# Fitting a nanobody to the end of a RecX helix

Near the end of a helix in the regulatory protein RecX from Actinomadura, a threonine offers a binder two things: a side chain to rest against and a backbone to hydrogen-bond with. Here we follow a nanobody (VHH) modelled against that spot. The structures and binding effects all come from computation, not measurement.

RecX target: MSSGGEAPGGEAPGGEALGGKSSGGETPGTKASGGVGAAGTEAAAREHCLRLLTSAPRTRAQLADALRRKSVPDDVADRVLDRLTAAGLIDDEAFAQAWVQSRHAGRGLAKRALAAELRRRGVADETVNDAVDALDPEQEEHTARALVDRKLRSTRGADPTKRMRRLVGMLARKGYSPALSYRLVKEALAEEGTDPESLPEPPPPAD

Starting nanobody: EVQLVESGGGVVQPGGSLRLSCVASRITVSGRLMAWYRQTPGNQRDWLATIYGNGFTLYADSVKGRFTVSRDNAKNTVYLQMNSLRPEDTALYYCRDVLGDYWGQGTLVTVSS

Folding the sequences together gives this model.
């Protein structure tokens, strides 16, 4: 049936999302830790990660940052994260794929914005690119058109130049290219009867 | 004591569907990190799907698009809906309360022509 990461509307994955996989062995590391053995520190770190994962999926980097904030030595953190990955509880590929689907459907984000969000969450470039490349450019254009059509009503009453700038600005914030944004907005205003020759030219590309 | 009891396994033809249930006692499944795994003889348990406290779900590539995990808090039950079943899905299926590290005893699914 349906589940989280659902159809469009509402919310992206609550908070931050995640995934999991892979197996791991244990190797005691040398540490500077003072009162707690490697096994005790590792168990506490694992429990902390599981508590964070209970509410929502997380990327490996998000959990690594959380363990660093708890002063977990890097070698212990890596062993814990490797084991959680082995168990399927961390999976950056699954996270990225679910993020792209949820945020494009729910917020209309284009590939550039989706990629930036995933990179900020520490997903590796190859995994980000694979996830955003699954978006069909025709699907992106259809989503952008739907966003414009929905927003047209809220700009009623403003002059056409102001309407165009507001609508193009909205698409720009969602990561759509200037060329696509200007074309779609110009077409939408023309469908309402606005003379396309009366609208401002797109600004030239910046360096 | 915490118990997770899986049911709904059985024999099904390729392309068929089954719905597995995991009924919990002594814990509530609401807001919990719950997961499904499967195991074939001689192999380690493979992760299949996770449902998070906020309702978000993630799936292993091998089952994505075919399996769906869900939860019914009123019945204290987690489900695994399995569609388009293949012979390689034949396995013993386990439900897990991940934080508590509790496992069910498993339910057998056999996919054969």
């Amino acid at each position: 049936m349906s589940s989280g990461g659902e159809a469009p509307g509402g919310e992206a994955p609550g908070g931050e999302a995640l995934g999991g996989k892979s197996s791991g062995g244990e190797t005691p590391g040398t540490k500077a830790s003072g009162g707690v053995g490697a096994a005790g520190t590792e168990a506490a770190a694992r429990e902390h990660c599981l508590r964070l994962l209970t509410s929502a999926p997380r990327t490996r980097a998000q959990l690594a940052d959380a363990l660093r904030r708890k002063s977990v030595p890097d070698d212990v953190a890596d062993r814990v994260l490797d084991r959680l990955t082995a168990a399927g509880l961390i999976d950056d590929e699954a996270f990225a794929q679910a993020w792209v689907q949820s945020r494009h459907a729910g917020r209309g984000l284009a590939k550039r914005a989706l990629a930036a969000e995933l990179r900020r969450r520490g997903v590796a470039d190859e995994t980000v690119n694979d996830a955003v490349d699954a978006l069909d450019p025709e699907q992106e254009e259809h989503t952008a058109r739907a966003l414009v059509d929905r927003k047209l009503r809220s700009t009623r009453g403003a002059d056409p130049t102001k309407r165009m700038r507001r609508l193009v600005g909205m698409l720009a914030r969602k990561g759509y290219s200037p060329a696509l944004s200007y074309r779609l907005v110009k077409e939408a205003l023309a469908e309402e009867g606005t003379d396309p020759e009366s609208l401002p030219e797109p600004p030239p590309p910046a360096d | 004591e915490v118990q997770l009891v899986e049911s709904g396994g059985g024999v099904v033809q390729p392309g068929g569907s089954l719905r597995l249930s995991c009924v919990a006692s002594r814990i509530t499944v609401s807001g919990r990190l719950m997961a499904w795994y499967r195991q074939t003889p001689g192999n380690q348990r493979d992760w299949l799907a996770t449902i998070y406290g906020n309702g978000f779900t993630l799936y292993a590539d091998s089952v994505k698009g075919r399996f769906t995990v869900s939860r019914d808090n009123a019945k204290n039950t987690v489900y695994l809906q399995m569609n388009s079943l293949r012979p390689e899905d034949t396995a013993l299926y386990y439900c897990r309360d991940v934080l508590g590290d509790y496992w069910g005893q498993g339910t057998l699914v056999t996919v054969s022509s």

Numbering is sequential along each chain, with no antibody scheme applied. The threonine is the target's T54, and the site takes in its helix, the loop residues A56 and P57 just beyond, and another stretch from A87 to A94. The nanobody meets it with framework residues and all three binding loops, CDR1 to CDR3. Each step alters the best design so far, called the reference, and is compared with it.

## CDR2 across the site

Step 1 makes the substitution N54D in the nanobody's CDR2, and the variant's predicted grip is tighter than before. Both asparagine and aspartate form a backbone-to-backbone hydrogen bond with the target's S55 and lie against S55 and A56. The side chain gains a negative charge and the pose shifts, but the unchanged contacts do not explain the gain. N54D is carried forward.

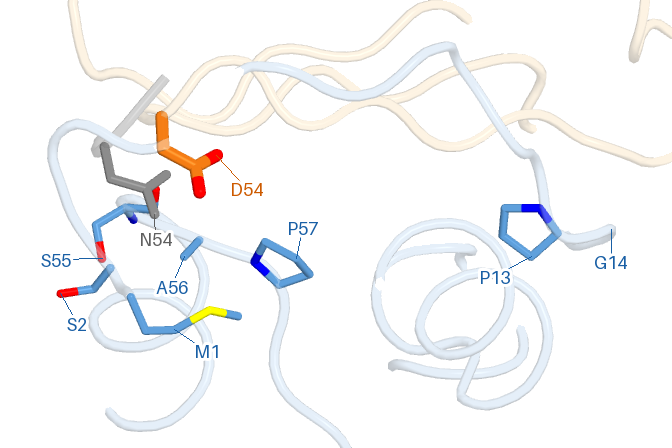
N54D near the target's S55, A56 and P57, with the old side chain in gray, the new one in orange and target residues in blue. Each close-up shows one of several predicted models, with close polar atoms joined by dashes; the text follows the consensus of the predictions, so the two can differ.

Step 2 sets L58N, farther along CDR2, against the reference, and the computed advantage goes to the variant. Leucine rests on the target's A94, whereas asparagine hydrogen-bonds to D91. As the pose adjusts, the nanobody's F56 picks up A94. The design probably benefits from giving an acidic residue a polar partner while keeping the alanine covered. L58N joins the reference.

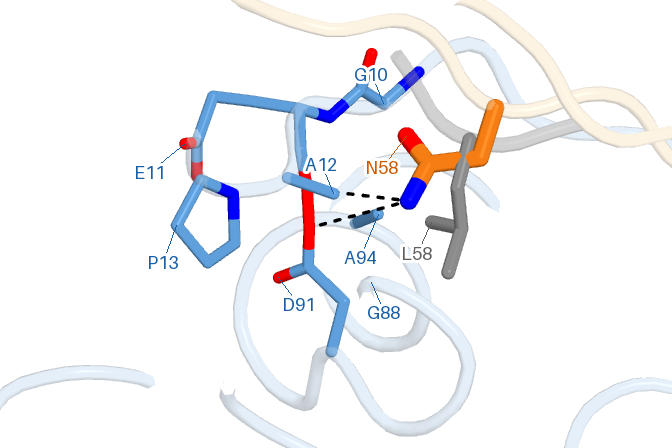
L58N beside the target's G88, D91 and A94.

Following Y52F and N58T, both in CDR2, predicted binding in step 3 is reduced. Phenylalanine keeps the ring contacts with the target's L53, A56 and P57 but lacks the hydroxyl that bonds to the L89 backbone. Threonine trades the bond to D91 for contact with A94. The pose also moves, and the nanobody's L99 loses the target's R51. This step alone cannot apportion the loss, and neither substitution is kept.

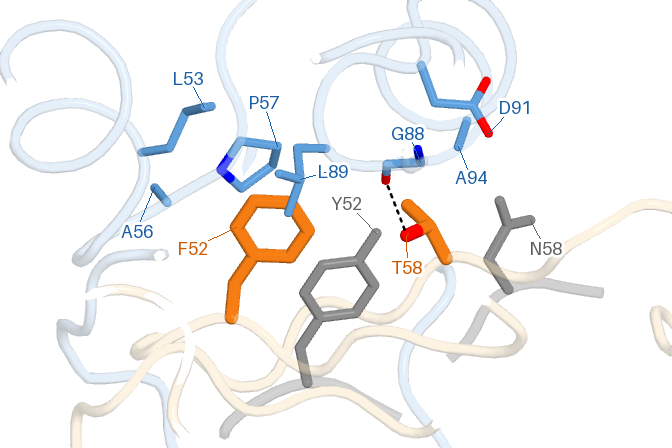
Y52F and N58T among the target's L53, P57, L89, D91 and A94.

## CDR1 and CDR2 at the end of the helix

In step 4, L33F in CDR1 makes the modelled grip far looser. The reference's leucine nestles against the target's L53, T54 and L89, bridging both stretches of the site. The variant cannot be placed reliably, perhaps because a broad, rigid ring does not fit that space. Leucine stays.

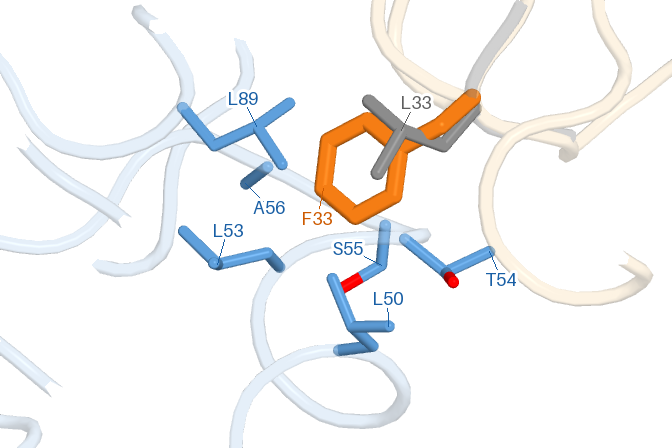
L33F laid onto the reference pose, with the target's L50, L53, T54 and L89.

Step 5 compares the CDR2 pair T50L and G53L with the reference, which holds a large predicted advantage. The nanobody's T50 only grazes the target's G88 and L89, while its G53 bonds backbone to backbone with T54. With both leucines, no dependable binding arrangement emerges. Added bulk at either position could be responsible, and both are dropped.

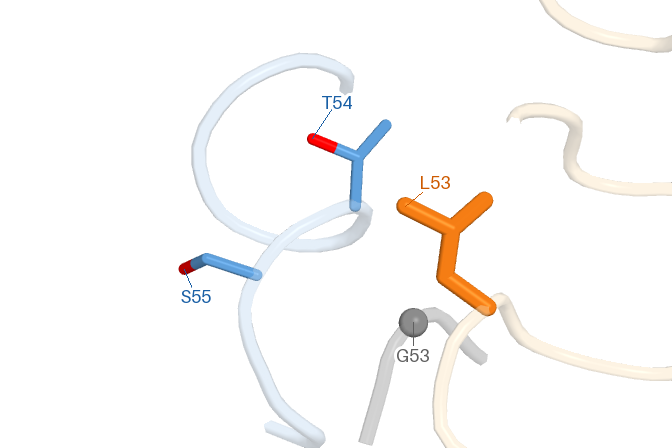
G53L next to the target's T54 and S55.

After Y52F alone, in step 6, computed binding is about the same. The pose shifts and the hydrogen bond to the target's L89 disappears, yet the ring still covers L53, A56 and P57. The hydroxyl therefore seems dispensable, which points to N58T, alone or in combination, as the likely problem in step 3. The reference keeps tyrosine.

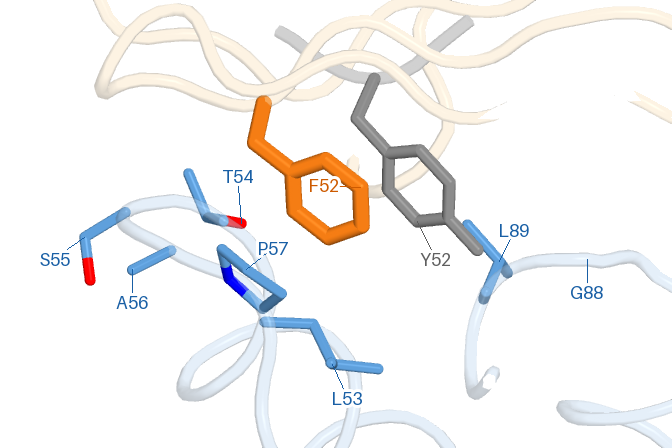
Y52F with the target's L53, A56, P57 and L89.

Step 7 combines G53K and Y59T in CDR2, and the expected grip is much weaker. In the reference, glycine bonds to the target's T54 and Y59 has no lasting contact with RecX. The variant has no trustworthy pose. A long lysine at the backbone contact is the natural suspect, though Y59 could matter to the nanobody's own shape. Neither is retained.

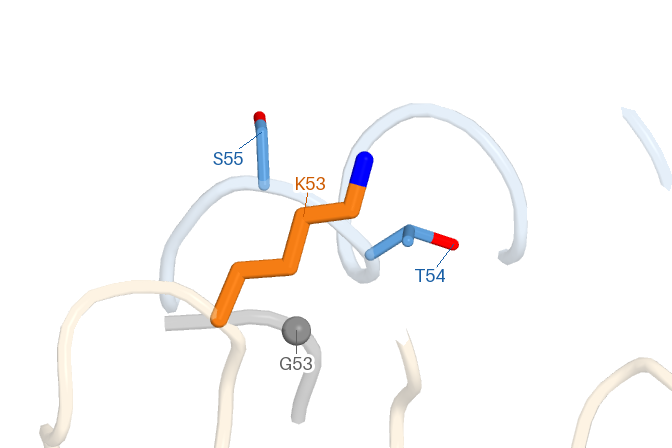
G53K beside the target's T54 and S55.

Step 8 weighs G53T against the reference, and the prediction strongly favors the reference. Replacing only the glycine that bonds to the target's T54 is enough to leave the complex unresolved. Having no side chain, glycine can approach closely and adopt backbone angles that strain other residues. Either property might be needed here, and G53 remains.

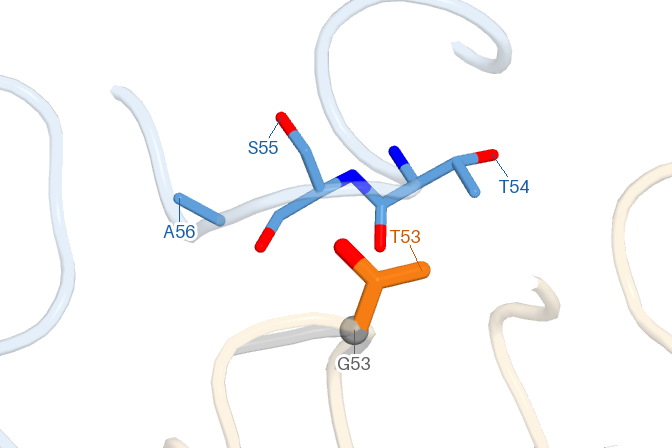
G53T overlaid on the reference pose, near the target's T54, S55 and A56.

With L33T and D54S in step 9, predicted binding falls sharply. Threonine offers less nonpolar surface where leucine meets the target's L53, T54 and L89, and serine removes bulk and charge beside S55 and A56. The variant's placement is too uncertain to show new contacts or separate the effects. Both are discarded.

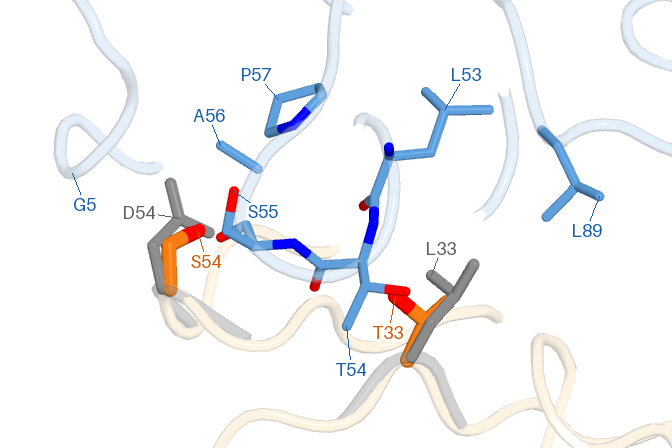
L33T and D54S laid onto the reference pose, with the target's L53, T54, S55, A56 and L89.

Step 10 introduces Y52W and D54P, and the computed hold is far looser. These flank the nanobody's G53, and the variant settles into no clear pose. Tryptophan may crowd the tyrosine's seat on the target's L53, A56 and P57. Proline restricts the backbone and lacks an amide hydrogen, so it may disturb the bond to S55. The reference stands.

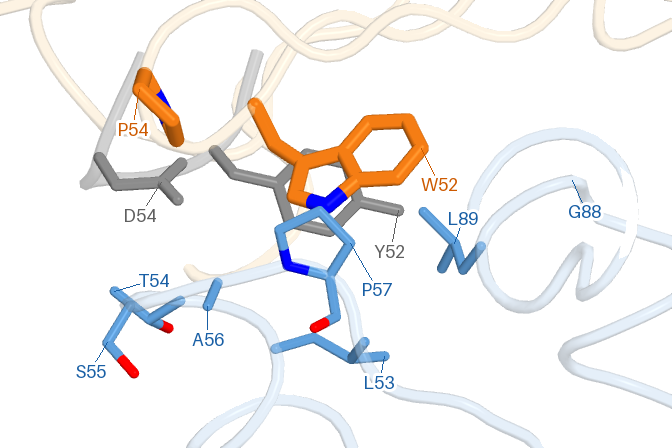
Y52W and D54P along the target's L53 to P57, with G88 and L89.

Step 11 tests D54S by itself, and the predicted advantage lies with the reference. In a shifted pose, serine preserves the backbone bond to the target's S55 and adds another hydrogen bond to that backbone, but loses aspartate's snug contact with S55 and A56. The new bond apparently does not repay the lost packing or charge, so D54 stays. The loss is milder than in step 9, suggesting that L33T contributes there.

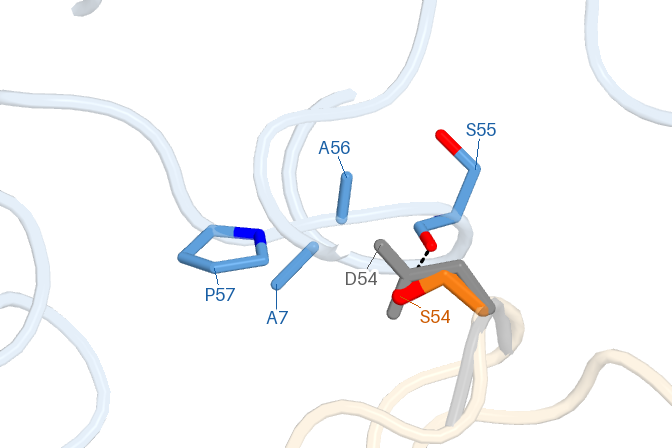
D54S with the old binder laid onto the new pose, near the target's S55, A56 and P57.

Following L33I in step 12, modelled binding is greatly reduced. Leucine's fit against the target's L53, T54 and L89 gives way to a complex with no reliable geometry. Isoleucine is just as large and similarly hydrophobic, but branches closer to the backbone. Together with L33F, this suggests that the position depends on leucine's particular shape, and L33 is retained.

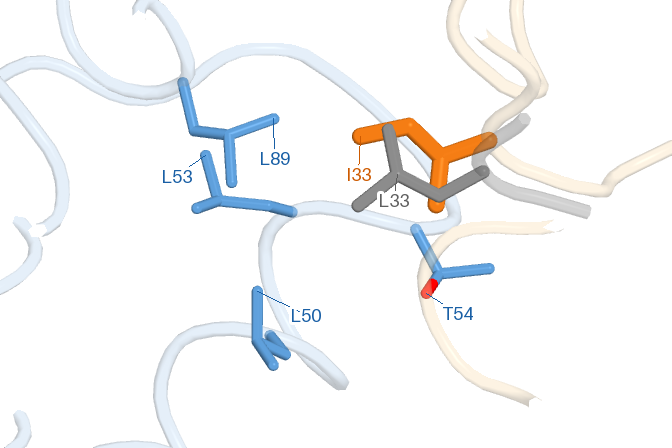
L33I facing the target's L50, L53, T54 and L89.

## The far side of CDR2, and CDR3

Step 13 makes N58R, and the predicted grip is much looser than before. Arginine might seem a natural partner for the target's acidic D91, to which asparagine hydrogen-bonds, but the variant finds no convincing pose. Given that leucine also trails asparagine, a compact polar group of suitable reach may matter more than opposite charge. N58 stays.

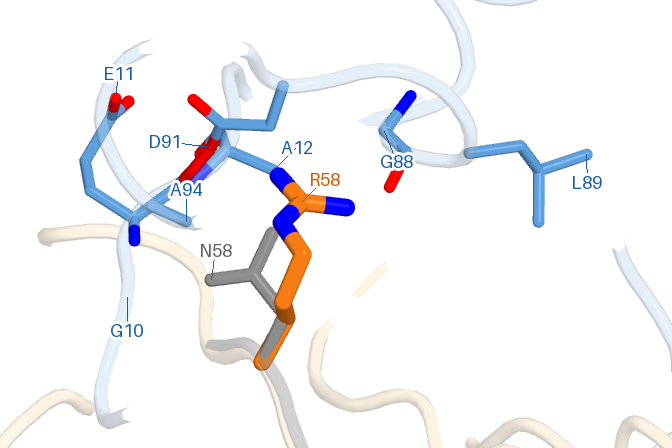
N58R overlaid on the reference pose, with the target's G88, L89, D91 and A94.

Step 14 pits F56A in CDR2 and Y102I in CDR3 against the reference, and the variant has the computed advantage. Phenylalanine touches the target's P57, A94 and A98, while alanine reaches only P57. Neither residue at position 102 contacts RecX consistently. The pose shifts, possibly because removing a ring lets the nanobody settle differently, but the contacts do not explain the gain and neither substitution can claim it alone. Both enter the reference.

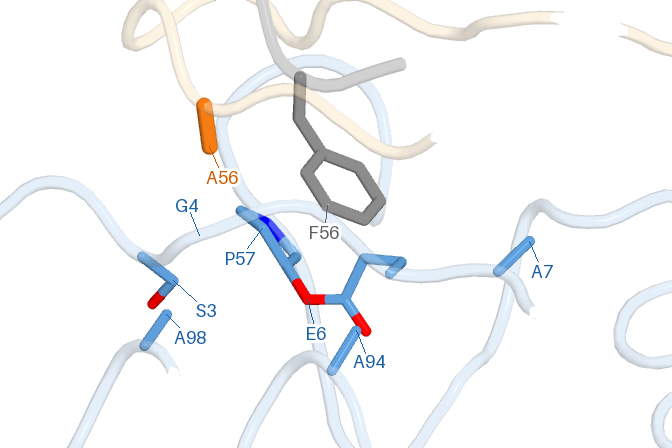
F56A near the target's P57, A94 and A98.

After G53H and N58Y in step 15, expected binding drops steeply. Bulky rings replace the residues that hydrogen-bond to the target's T54 and D91, and the variant cannot be positioned with confidence. Each position has already fared badly with a larger residue on its own, so either could account for this. Neither is kept.

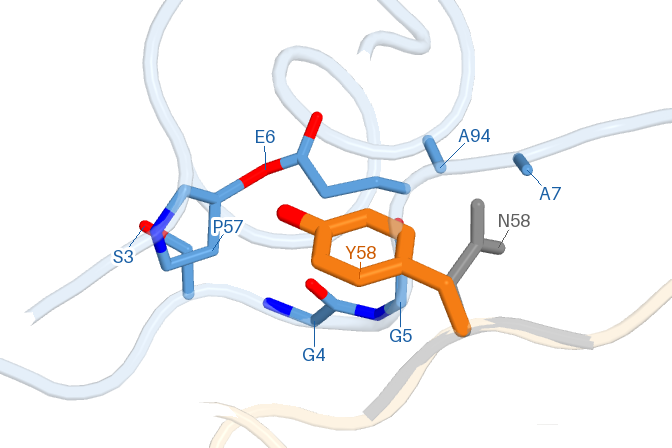
N58Y laid onto the reference pose, with the target's P57 and A94.

Step 16 places D101Y in CDR3, and the modelled grip is far weaker. The aspartate has no persistent target contact and the variant has no dependable pose, so contacts offer no explanation. D101 might support the loop's shape or complement the target's positive charges from a distance, or tyrosine might simply get in the way. Aspartate remains.

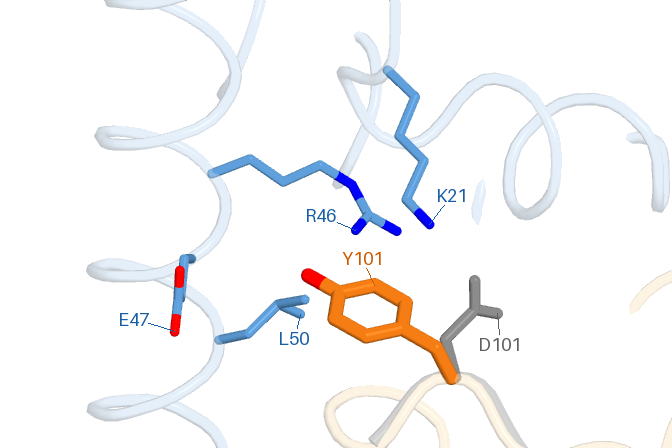
D101Y overlaid on the reference pose, with the target's K21, R46, E47 and L50.

## The backbone contacts of the CDR2 turn

Step 17 compares G53S with the reference, which is predicted to bind far better. Serine is a small addition, yet where glycine bonds to the target's T54, the variant yields no credible arrangement. This strengthens the inference that the turn needs glycine's compactness or backbone freedom. G53 is kept.

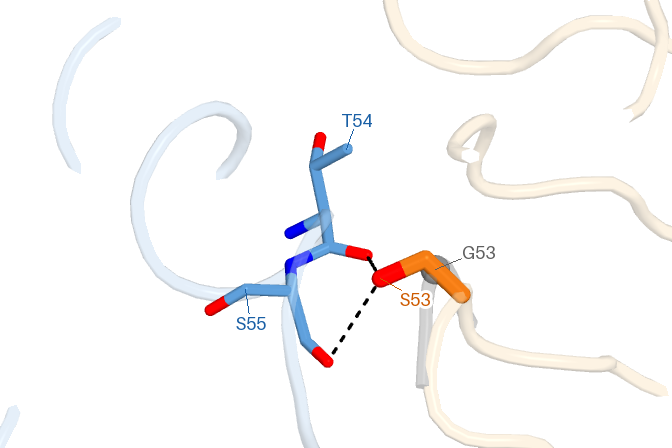
G53S beside the target's T54 and S55.

Following D54K in step 18, computed binding is greatly reduced. A long, positive side chain replaces the short, negative one lying against the target's S55 and A56, and the pose becomes uncertain. Aspartate also outperforms neutral asparagine and serine, so a preference for compact negative charge is plausible, although no salt bridge appears to confirm it. D54 stays.

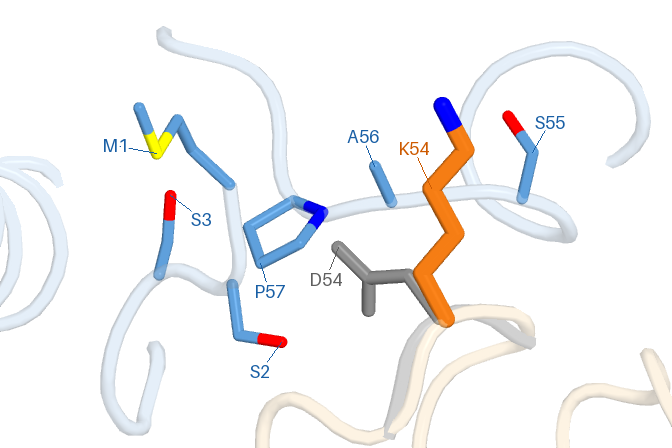
D54K laid onto the reference pose, near the target's S55, A56 and P57.

## The whole interface

The best design is the one from step 14, carrying N54D, F56A, L58N and Y102I. It is predicted to bind far better than the starting nanobody, and its interface is modelled with confidence.

Final nanobody: EVQLVESGGGVVQPGGSLRLSCVASRITVSGRLMAWYRQTPGNQRDWLATIYGDGATNYADSVKGRFTVSRDNAKNTVYLQMNSLRPEDTALYYCRDVLGDIWGQGTLVTVSS

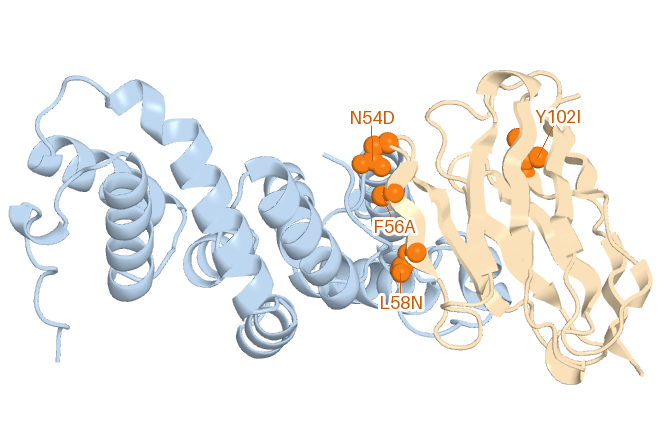
The final complex, with RecX in pale blue, the nanobody in pale orange and side chains that differ from the start as orange spheres.

The predictions favor a binder whose CDR2 backbone pairs with the target's T54 and S55, using glycine at position 53 and aspartate at 54. Around that turn, they favor leucine at 33 against the target's L53, T54 and L89, and tyrosine or phenylalanine at 52 over L53, A56 and P57. At binder position 58, asparagine is the preferred partner for the target's D91. Alanine suffices at 56, at least alongside isoleucine at 102.

Nonpolar contacts complete the modelled interface: the nanobody's W47 lies on the target's A87 and G88, and its V98 and L99 cover L50, with L99 also reaching R51. These positions are untested, as is the nanobody's R96, which sits near the like-charged R46 of RecX.

The predictions argue against replacing the binder's G53, even with serine, and against reshaping L33, even to isoleucine. They also disfavor long, positive side chains at 54 or 58, and tyrosine in place of D101. Above all, they favor close backbone pairing at the end of the helix, surrounded by side chains whose shape and reach suit the surface.